The starting design is an antibody Fv that finds no convincing way to sit on its target, a sequence from the Arabidopsis thaliana cytochrome b561, DM13 and DOMON domain-containing protein At5g54830. All structures and binding effects described here are computed, not measured.

Target: SSLIGHESEFKMLQHQLRGVFTVVDDCSFRVSRFDMLSGSEVHWWGAMSSDFDNMTNDGFVISDQKLNQTFKNSSFIVRLLGNVTWDKLGVVSVWDLPTASDFGHVLLS

Starting design: VH: QVQLQQSGPRLVRPSQTLSLTCAISGDSVSSNSAAWSWIRQSPSRGLEWLGYTYYRSKWYNRYAVSVKSRITVNPDTSRNQFTLQLNSVTPEDTALYYCARGYRYWAFDYWGQGTLVTVSS VL: QSALTQPASVSGSPGQSITISCTGTSSDVGSYNYVSWYQQHPDKAPKVLLYYVSNQPSGVSSRFSGSKSGNTASLTISGLQAEDQADYHCSSYTSSQTLVFGGGTKLTVL

Folding the sequences together gives this model.
Amino acid sequence: SSLIGHESEFKMLQHQLRGVFTVVDDCSFRVSRFDMLSGSEVHWWGAMSSDFDNMTNDGFVISDQKLNQTFKNSSFIVRLLGNVTWDKLGVVSVWDLPTASDFGHVLLS
Amino acid sequence: QVQLQQSGPRLVRPSQTLSLTCAISGDSVSSNSAAWSWIRQSPSRGLEWLGYTYYRSKWYNRYAVSVKSRITVNPDTSRNQFTLQLNSVTPEDTALYYCARGYRYWAFDYWGQGTLVTVSS
Amino acid sequence: QSALTQPASVSGSPGQSITISCTGTSSDVGSYNYVSWYQQHPDKAPKVLLYYVSNQPSGVSSRFSGSKSGNTASLTISGLQAEDQADYHCSSYTSSQTLVFGGGTKLTVL
Repeated sequence: SSLIGHESEFKMLQHQLRGVFTVVDDCSFRVSRFDMLSGSEVHWWGAMSSDFDNMTNDGFVISDQKLNQTFKNSSFIVRLLGNVTWDKLGVVSVWDLPTASDFGHVLLS
Repeated sequence: QVQLQQSGPRLVRPSQTLSLTCAISGDSVSSNSAAWSWIRQSPSRGLEWLGYTYYRSKWYNRYAVSVKSRITVNPDTSRNQFTLQLNSVTPEDTALYYCARGYRYWAFDYWGQGTLVTVSS
Repeated sequence: QSALTQPASVSGSPGQSITISCTGTSSDVGSYNYVSWYQQHPDKAPKVLLYYVSNQPSGVSSRFSGSKSGNTASLTISGLQAEDQADYHCSSYTSSQTLVFGGGTKLTVL
């Protein structure tokens, strides 16, 4: 994908979310210096745009890796689910399911 | 418009199970933007959140620590409702019980009418 | 004994502004913006006035406003009216992934 090497900082919206997002390859990204206060049921979330209705109604889980803890200055690789490709994503969000809440996101386009 | 209609017994004996039902109209218990809660109110403790259930590809639950060992909240998609079961009740469980819809940012925007449950012999 | 501390009662005259406080800890109000306020008239279910600290649902008067500083959230009612006489409750999300409520505040309009 032409997105490989893309790097940006998460837009912080809540839960003190911070970090750097880097596309590593066609099926994974890295987060670096990642901070987040725990939420209710938090997932790596994808959508075509950051519009609330789009994220809520048309968004989807992009990785099985769980975010059900507090993170401080953490770095790790996140692997995309097998049916997820970068061309289907305009936004990657840290998303809390029960509240339909965006903790923060990066824009890919 | 969303409406929540509660039903269930108003008197329960100590050590028995309190069971309440909340029927939903105007929304789905499996809505991808809502979580469905039970909340109770008593003069001594005020409002107390007990737990919720919600659906996002599968069913999830979370319960307040104070009741976690005794509580179950179950959805019923065929009847579009959800239930509270609270086991091994004591007189301390006497309260006005509400069901409520949790929406964006944990706003409880719709509430049932309330069911006063007395636990006594 | 509630997890969030509210004054037991407040009072004001018609036309005045009043503020109700809701004090928690760094594990709830201090860390999360999932703070809501509810109005409850006698024998009625609570009704949401504000969520996410300061957001107003459709149909709620702009006389109700909210703010947060440190571990304390505040509800302000401006232009007090007789029908504002009610109980007011705050709530917050917690780091234990639960929800807690304040003890409630009885507002009397004199």

Numbering is sequential along each chain. Binder residues are marked heavy or light; all others belong to the target.

What happens with heavy Ser33→Thr and light Ser31→Asp? The design ranks as poorly as the start, which remains the current lead. An extra methyl in CDR-H1 and a negative charge in CDR-L1 leave its placement unresolved.

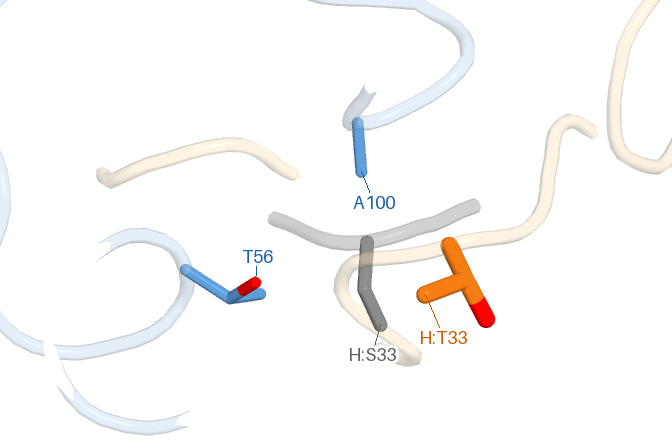
Heavy Ser33→Thr, with the old side chain gray, the new one orange, and target Thr56 and Ala100 blue. Each close-up shows one of several predicted models, with close polar atoms joined by dashes; the text counts only contacts that most of the models share.

How does light Tyr34→Thr fare? It ranks no better. With this CDR-L1 ring removed, the binder still has no reliable position.

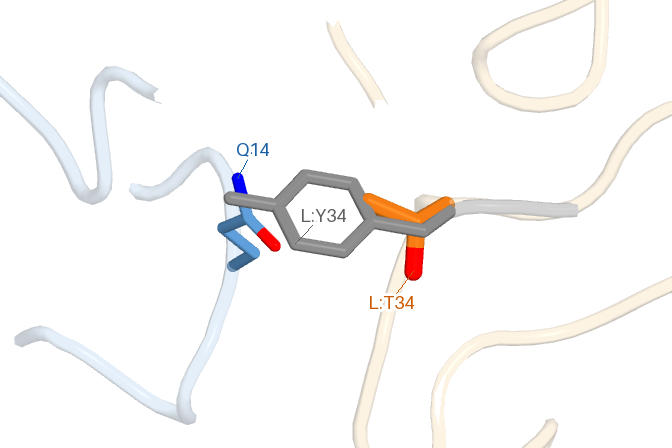
Light Tyr34→Thr near Gln14, with the old binder overlaid on the new pose.

What does heavy Tyr103→Thr do? This CDR-H3 change is predicted to be highly advantageous and becomes the current lead. The binder now has a defined pose, although the threonine makes no lasting target contact. The bulky tyrosine may have obstructed docking or favored another loop shape.

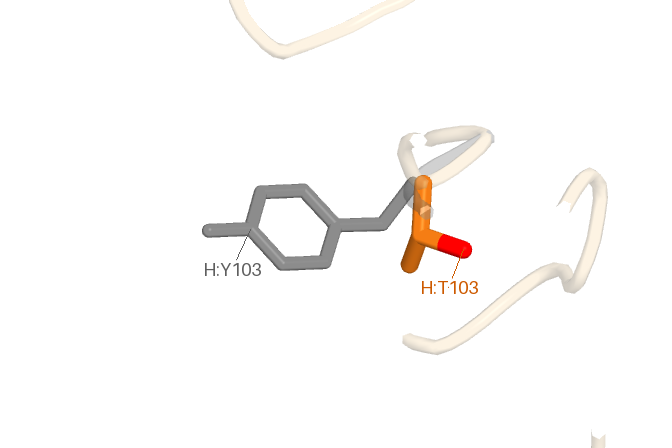
Heavy Tyr103→Thr, old binder overlaid on the new pose, with no target residue close enough to show.

What follows from heavy Tyr54→Trp, Arg56→Leu and Ser57→Tyr with light Tyr93→Asn? The design ranks far worse and loses its defined pose. In the lead's CDR-H2, heavy Tyr54 rests on Pro98, heavy Arg56 lies against Leu97 and Ala100 while hydrogen-bonding to the Pro98 backbone, and heavy Ser57 bonds to the Thr56 backbone. Light Tyr93 bonds to the Ser40 backbone. Leucine cannot supply arginine's side-chain hydrogen bond, and the other replacements alter reach or bulk, so any could contribute.

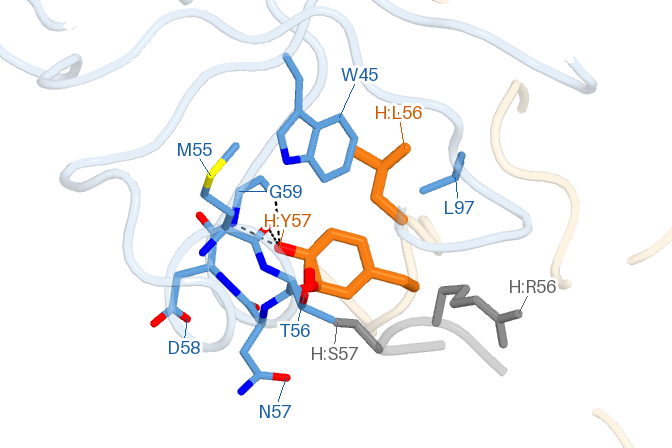
Heavy Ser57→Tyr and Arg56→Leu, with target residues including Thr56, Asn57 and Leu97.

What about heavy Asn32→Leu, Arg104→Thr and Trp106→Phe with light Tyr34→Gln? Together they are predicted to be severely damaging, leaving no reliable pose. In the lead, heavy Arg104 bonds to the Thr99 backbone, heavy Trp106 covers Ser40, Pro98 and Thr99, and light Tyr34 bonds to His15; heavy Asn32 only grazes Phe52 and Ala100. Shrinking several contact residues at once probably removes too much support.

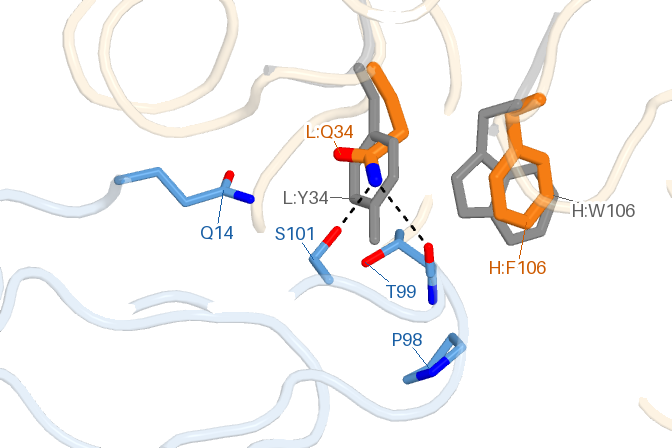
Light Tyr34→Gln and heavy Trp106→Phe near Gln14, Pro98, Thr99 and Ser101, old binder overlaid on the new pose.

How do heavy Ser31→Arg, Ser37→Asn and Arg62→Asp combine with light Gln97→Asn? The design ranks far better, and all four changes carry forward. In CDR-L3, light Gln97 lay against Glu41, whereas the shorter asparagine bonds to the Gly39 backbone and meets Ser40. Heavy framework position 62 gives up its salt bridge to Glu41, and heavy 31 and 37 have no stable contact before or after.

The pose also shifts. Heavy Asn32 gains a hydrogen bond to Asn57, heavy Tyr52 meets Pro98 and heavy Tyr54 meets Leu97. Meanwhile heavy Trp106 loses its bond to Ser40, and light Tyr32 and Tyr34 lose packing on Ser38 and Gly39, respectively. The gain may come from this reseating, but no single change can claim it.

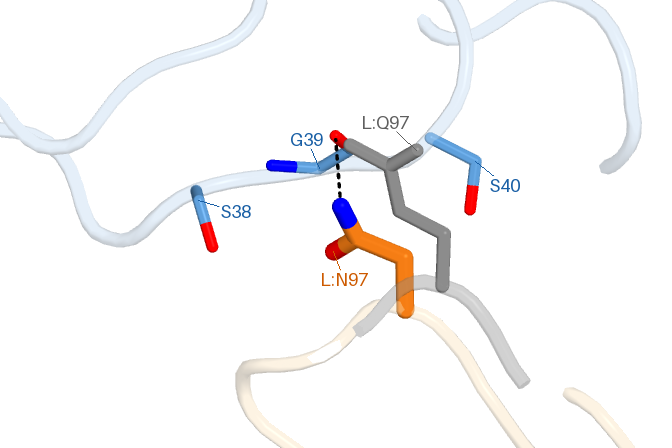
Light Gln97→Asn beside Ser38, Gly39 and Ser40, old binder overlaid on the new pose.

Do light Asn33→Lys and Asn97→Ser make a difference? They are predicted to be tolerated, ranking about level, and are not kept. Light 33 has no steady contact either way. Serine drops the Gly39 bond and Ser40 contact, suggesting that these are dispensable.

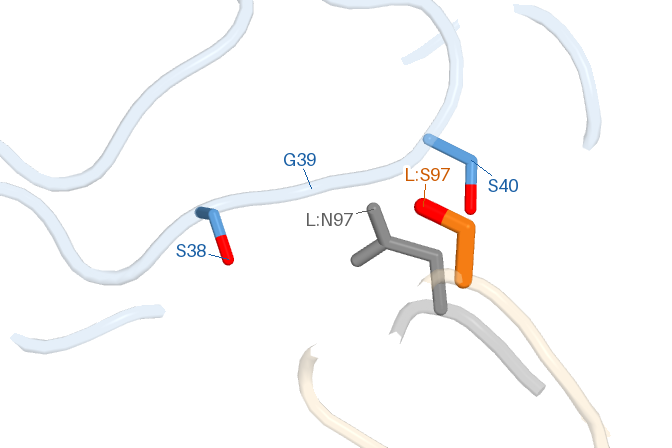
Light Asn97→Ser beside Ser38, Gly39 and Ser40.

Where does heavy Lys58→Glu with light Asn33→Lys and Asn97→Lys rank? It ranks slightly worse. Light Lys97 touches Ser40 but lacks the Gly39 bond, and neither other position engages the target. Elsewhere, heavy Asn32 loses its bond to Asn57, heavy Tyr60 leaves Glu41 and heavy Arg104 leaves Phe52, which may explain the small cost.

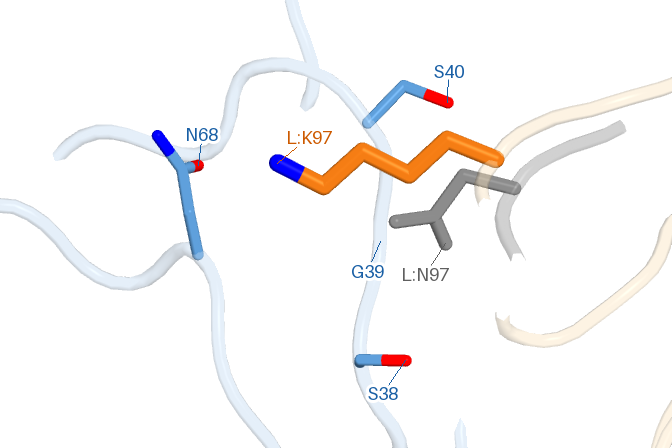
Light Asn97→Lys with Ser38, Gly39, Ser40 and Asn68.

What do heavy Ser33→Thr and light Ser31→Asp do on the current lead? The pair is predicted to be slightly advantageous and is adopted. Threonine adds a glancing contact with Phe52 to those with Thr56 and Ala100. Aspartate skims Gln16 and Leu37 as serine did, and light Tyr34 loses packing on Gln14. These contacts hardly explain the gain, but the pair may need an already seated binder to help.

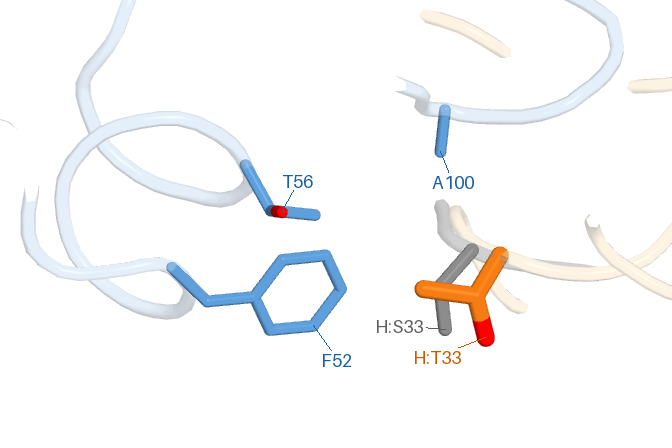
Heavy Ser33→Thr near Phe52, Thr56 and Ala100.

How do heavy Thr33→Ser and Ala35→Ser fare with light Ser95→Asp? This design ranks worse. Heavy 33 no longer brushes Phe52 or Thr56, while heavy 35 still grazes Pro98 and light 95 keeps its backbone hydrogen bond to Ser38. Losing a methyl near phenylalanine, or placing a hydroxyl beside proline's nonpolar ring, could be responsible, as could the added charge.

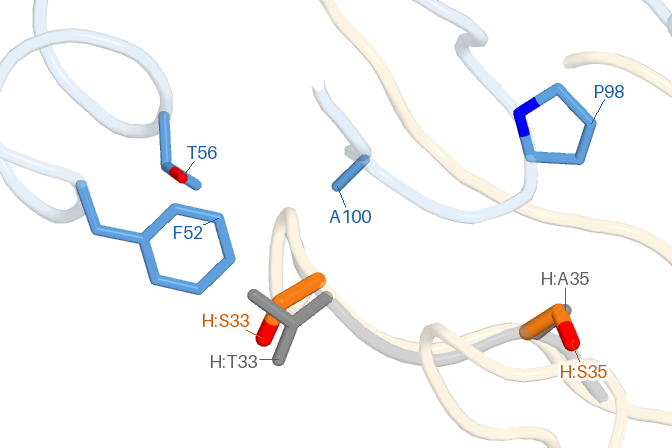
Heavy Thr33→Ser and Ala35→Ser with Phe52, Thr56, Pro98 and Ala100.

What does light Asp31→Asn do alone? It is predicted to be damaging. Both side chains only skim Gln16 and Leu37, though heavy Arg104 loses its contact with Phe52. Since their shapes are similar, the negative charge may matter, but no salt bridge accounts for it.

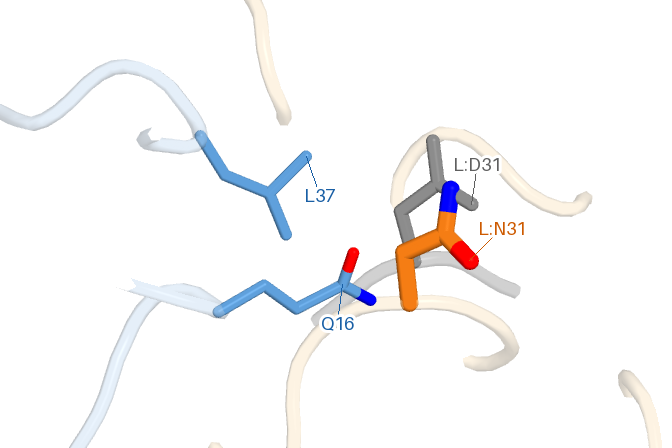
Light Asp31→Asn near Gln16 and Leu37.

And heavy Ala35→Val? It ranks slightly better and becomes the current lead. Alanine scarcely reached Pro98, whereas valine sits against it, plausibly filling a small nonpolar gap. Heavy Thr33 also settles onto Phe52, and heavy Arg104 gains a bond to the Thr99 backbone.

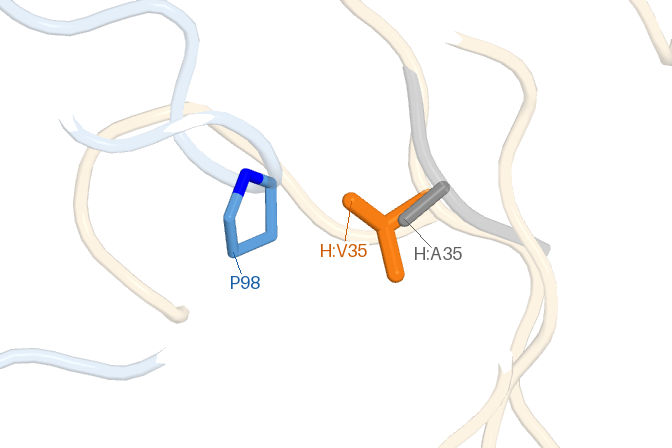
Heavy Ala35→Val beside Pro98.

What comes of heavy Tyr54→Val with light Tyr32→Glu? The pair is predicted to be very damaging, and the pose becomes uncertain. In the lead, heavy Tyr54 covers Leu97 and Pro98, while light Tyr32 lies against His15 and Leu37 and bonds to both the backbone and side chain of Ser38. Short valine and charged glutamate are probably poor substitutes for these broad rings, though their separate costs are unknown.

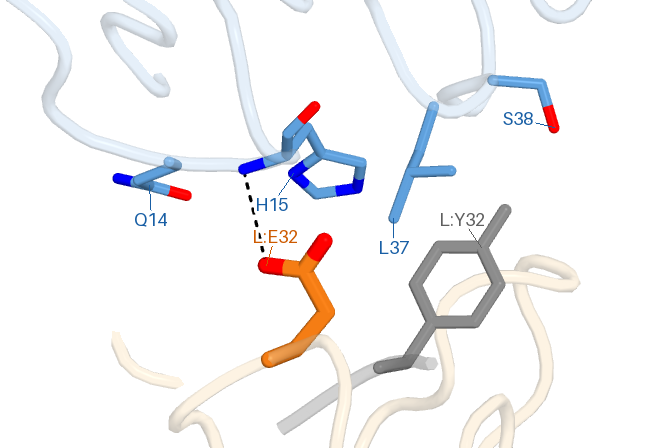
Light Tyr32→Glu with Gln14, His15, Leu37 and Ser38.

How do heavy Thr33→Ser and Tyr105→His perform with light Asp31→Asn? They rank worse. Heavy 33 loses Phe52, light 31 loosens from Leu37, against which it now packs in the lead, and heavy 105 has no firm contact either way. New hydrogen bonds reach Ser40 and Ser101, but heavy Asn32 loses its bond to Asn57, light Tyr93 a bond to Ser40, and heavy Tyr54 its contact with Leu97. The new bonds apparently fail to compensate.

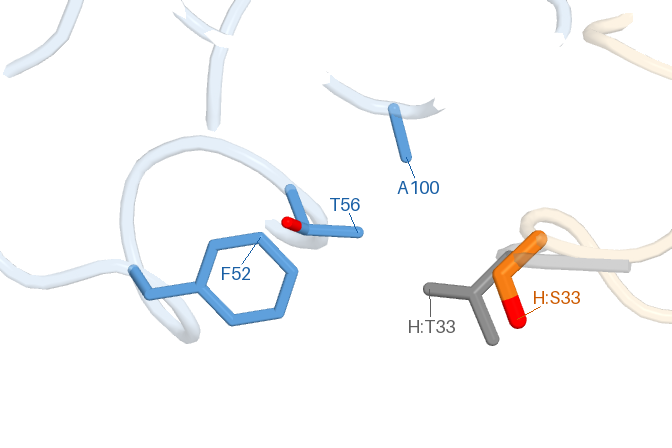
Heavy Thr33→Ser near Phe52, Thr56 and Ala100.

What is the effect of heavy Asn32→Ile and Tyr54→Thr with light Tyr93→His? The design ranks far worse, with no dependable placement. Isoleucine cannot reproduce the hydrogen bond to Asn57, threonine offers less surface to Leu97 and Pro98, and histidine may fall short of Ser40, to which the tyrosine bonds. Any of these could underlie the drop.

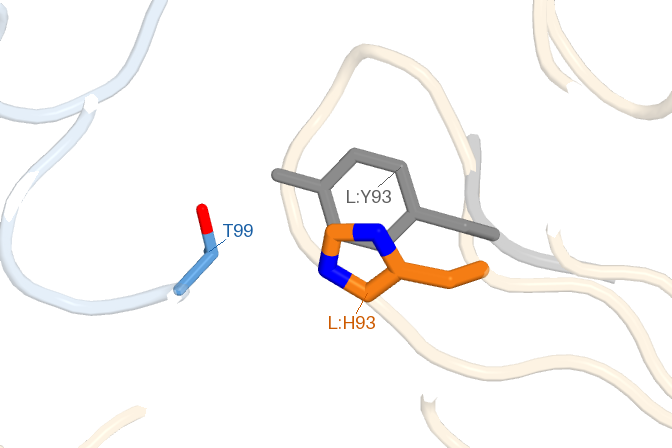
Light Tyr93→His near Thr99, old binder overlaid on the new pose.

What happens with heavy Tyr105→His and light Asn97→Gln? The pair is predicted to be tolerated, with about the same rank, and the lead stays. Neither position holds the target before or after; in this lead, light Asn97 has already lost its Gly39 bond.

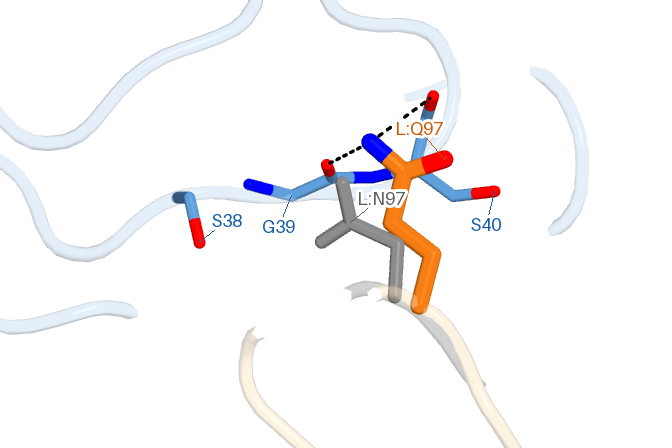
Light Asn97→Gln beside Ser38, Gly39 and Ser40.

How does heavy Thr33→Ser fare with light Asp31→Ser and Asn97→Ser? The combination ranks worse. Light Ser97 bonds to the Gly39 backbone and meets Ser40, but heavy 33 leaves Phe52 and light 31 loosens from Leu37. Heavy Arg104 trades its Thr99 backbone bond for one to Ser101. Since serine at light 97 was tolerated earlier, the other two changes are the likelier cause.

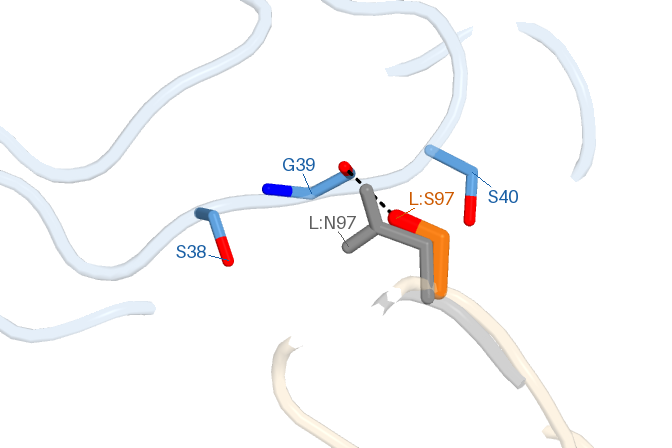
Light Asn97→Ser beside Ser38, Gly39 and Ser40.

The best design overall is the lead that gained heavy Ala35→Val. It also carries heavy Ser31→Arg, Ser33→Thr, Ser37→Asn, Arg62→Asp and Tyr103→Thr, plus light Ser31→Asp and Gln97→Asn. It ranks far better than the start, and its interface is predicted with confidence.

Final design: VH: QVQLQQSGPRLVRPSQTLSLTCAISGDSVSRNTAVWNWIRQSPSRGLEWLGYTYYRSKWYNDYAVSVKSRITVNPDTSRNQFTLQLNSVTPEDTALYYCARGTRYWAFDYWGQGTLVTVSS VL: QSALTQPASVSGSPGQSITISCTGTSSDVGDYNYVSWYQQHPDKAPKVLLYYVSNQPSGVSSRFSGSKSGNTASLTISGLQAEDQADYHCSSYTSSNTLVFGGGTKLTVL

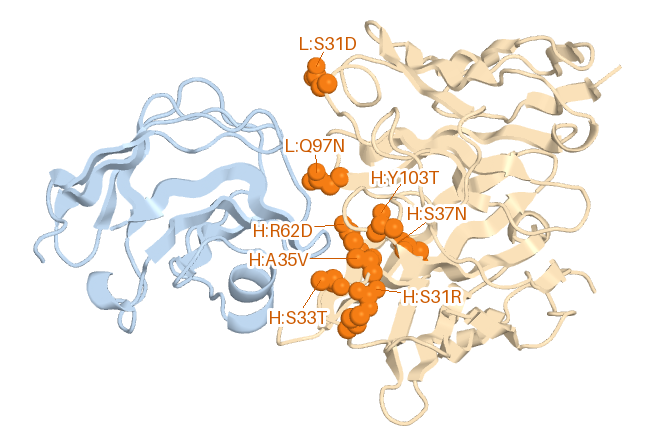
The final complex, with the target pale blue, the binder pale orange, and side chains that differ from the start as orange spheres.

Against this target, the predictions favor covering the Leu97–Thr99 loop with aromatic and nonpolar side chains: heavy Tyr54, Tyr60, Trp106 and Val35. Heavy Arg56 and Arg104 supply long hydrogen-bond donors for the backbone from Leu97 to Ala100. Nearby, heavy Thr33 offers a small branched side chain to Phe52, and heavy Asn32 an amide to Asn57. Light Tyr32, Tyr34 and Tyr93 provide packing and hydrogen bonds around Gln14, His15, Leu37, Ser38 and Ser40, and aspartate is preferred to asparagine at light 31.

The predictions strongly favor threonine over tyrosine at heavy 103, while heavy 105 and light 97 allow some variation. They argue against combinations that return heavy 33 to serine and, above all, against replacing several of the contacting aromatics and arginines together.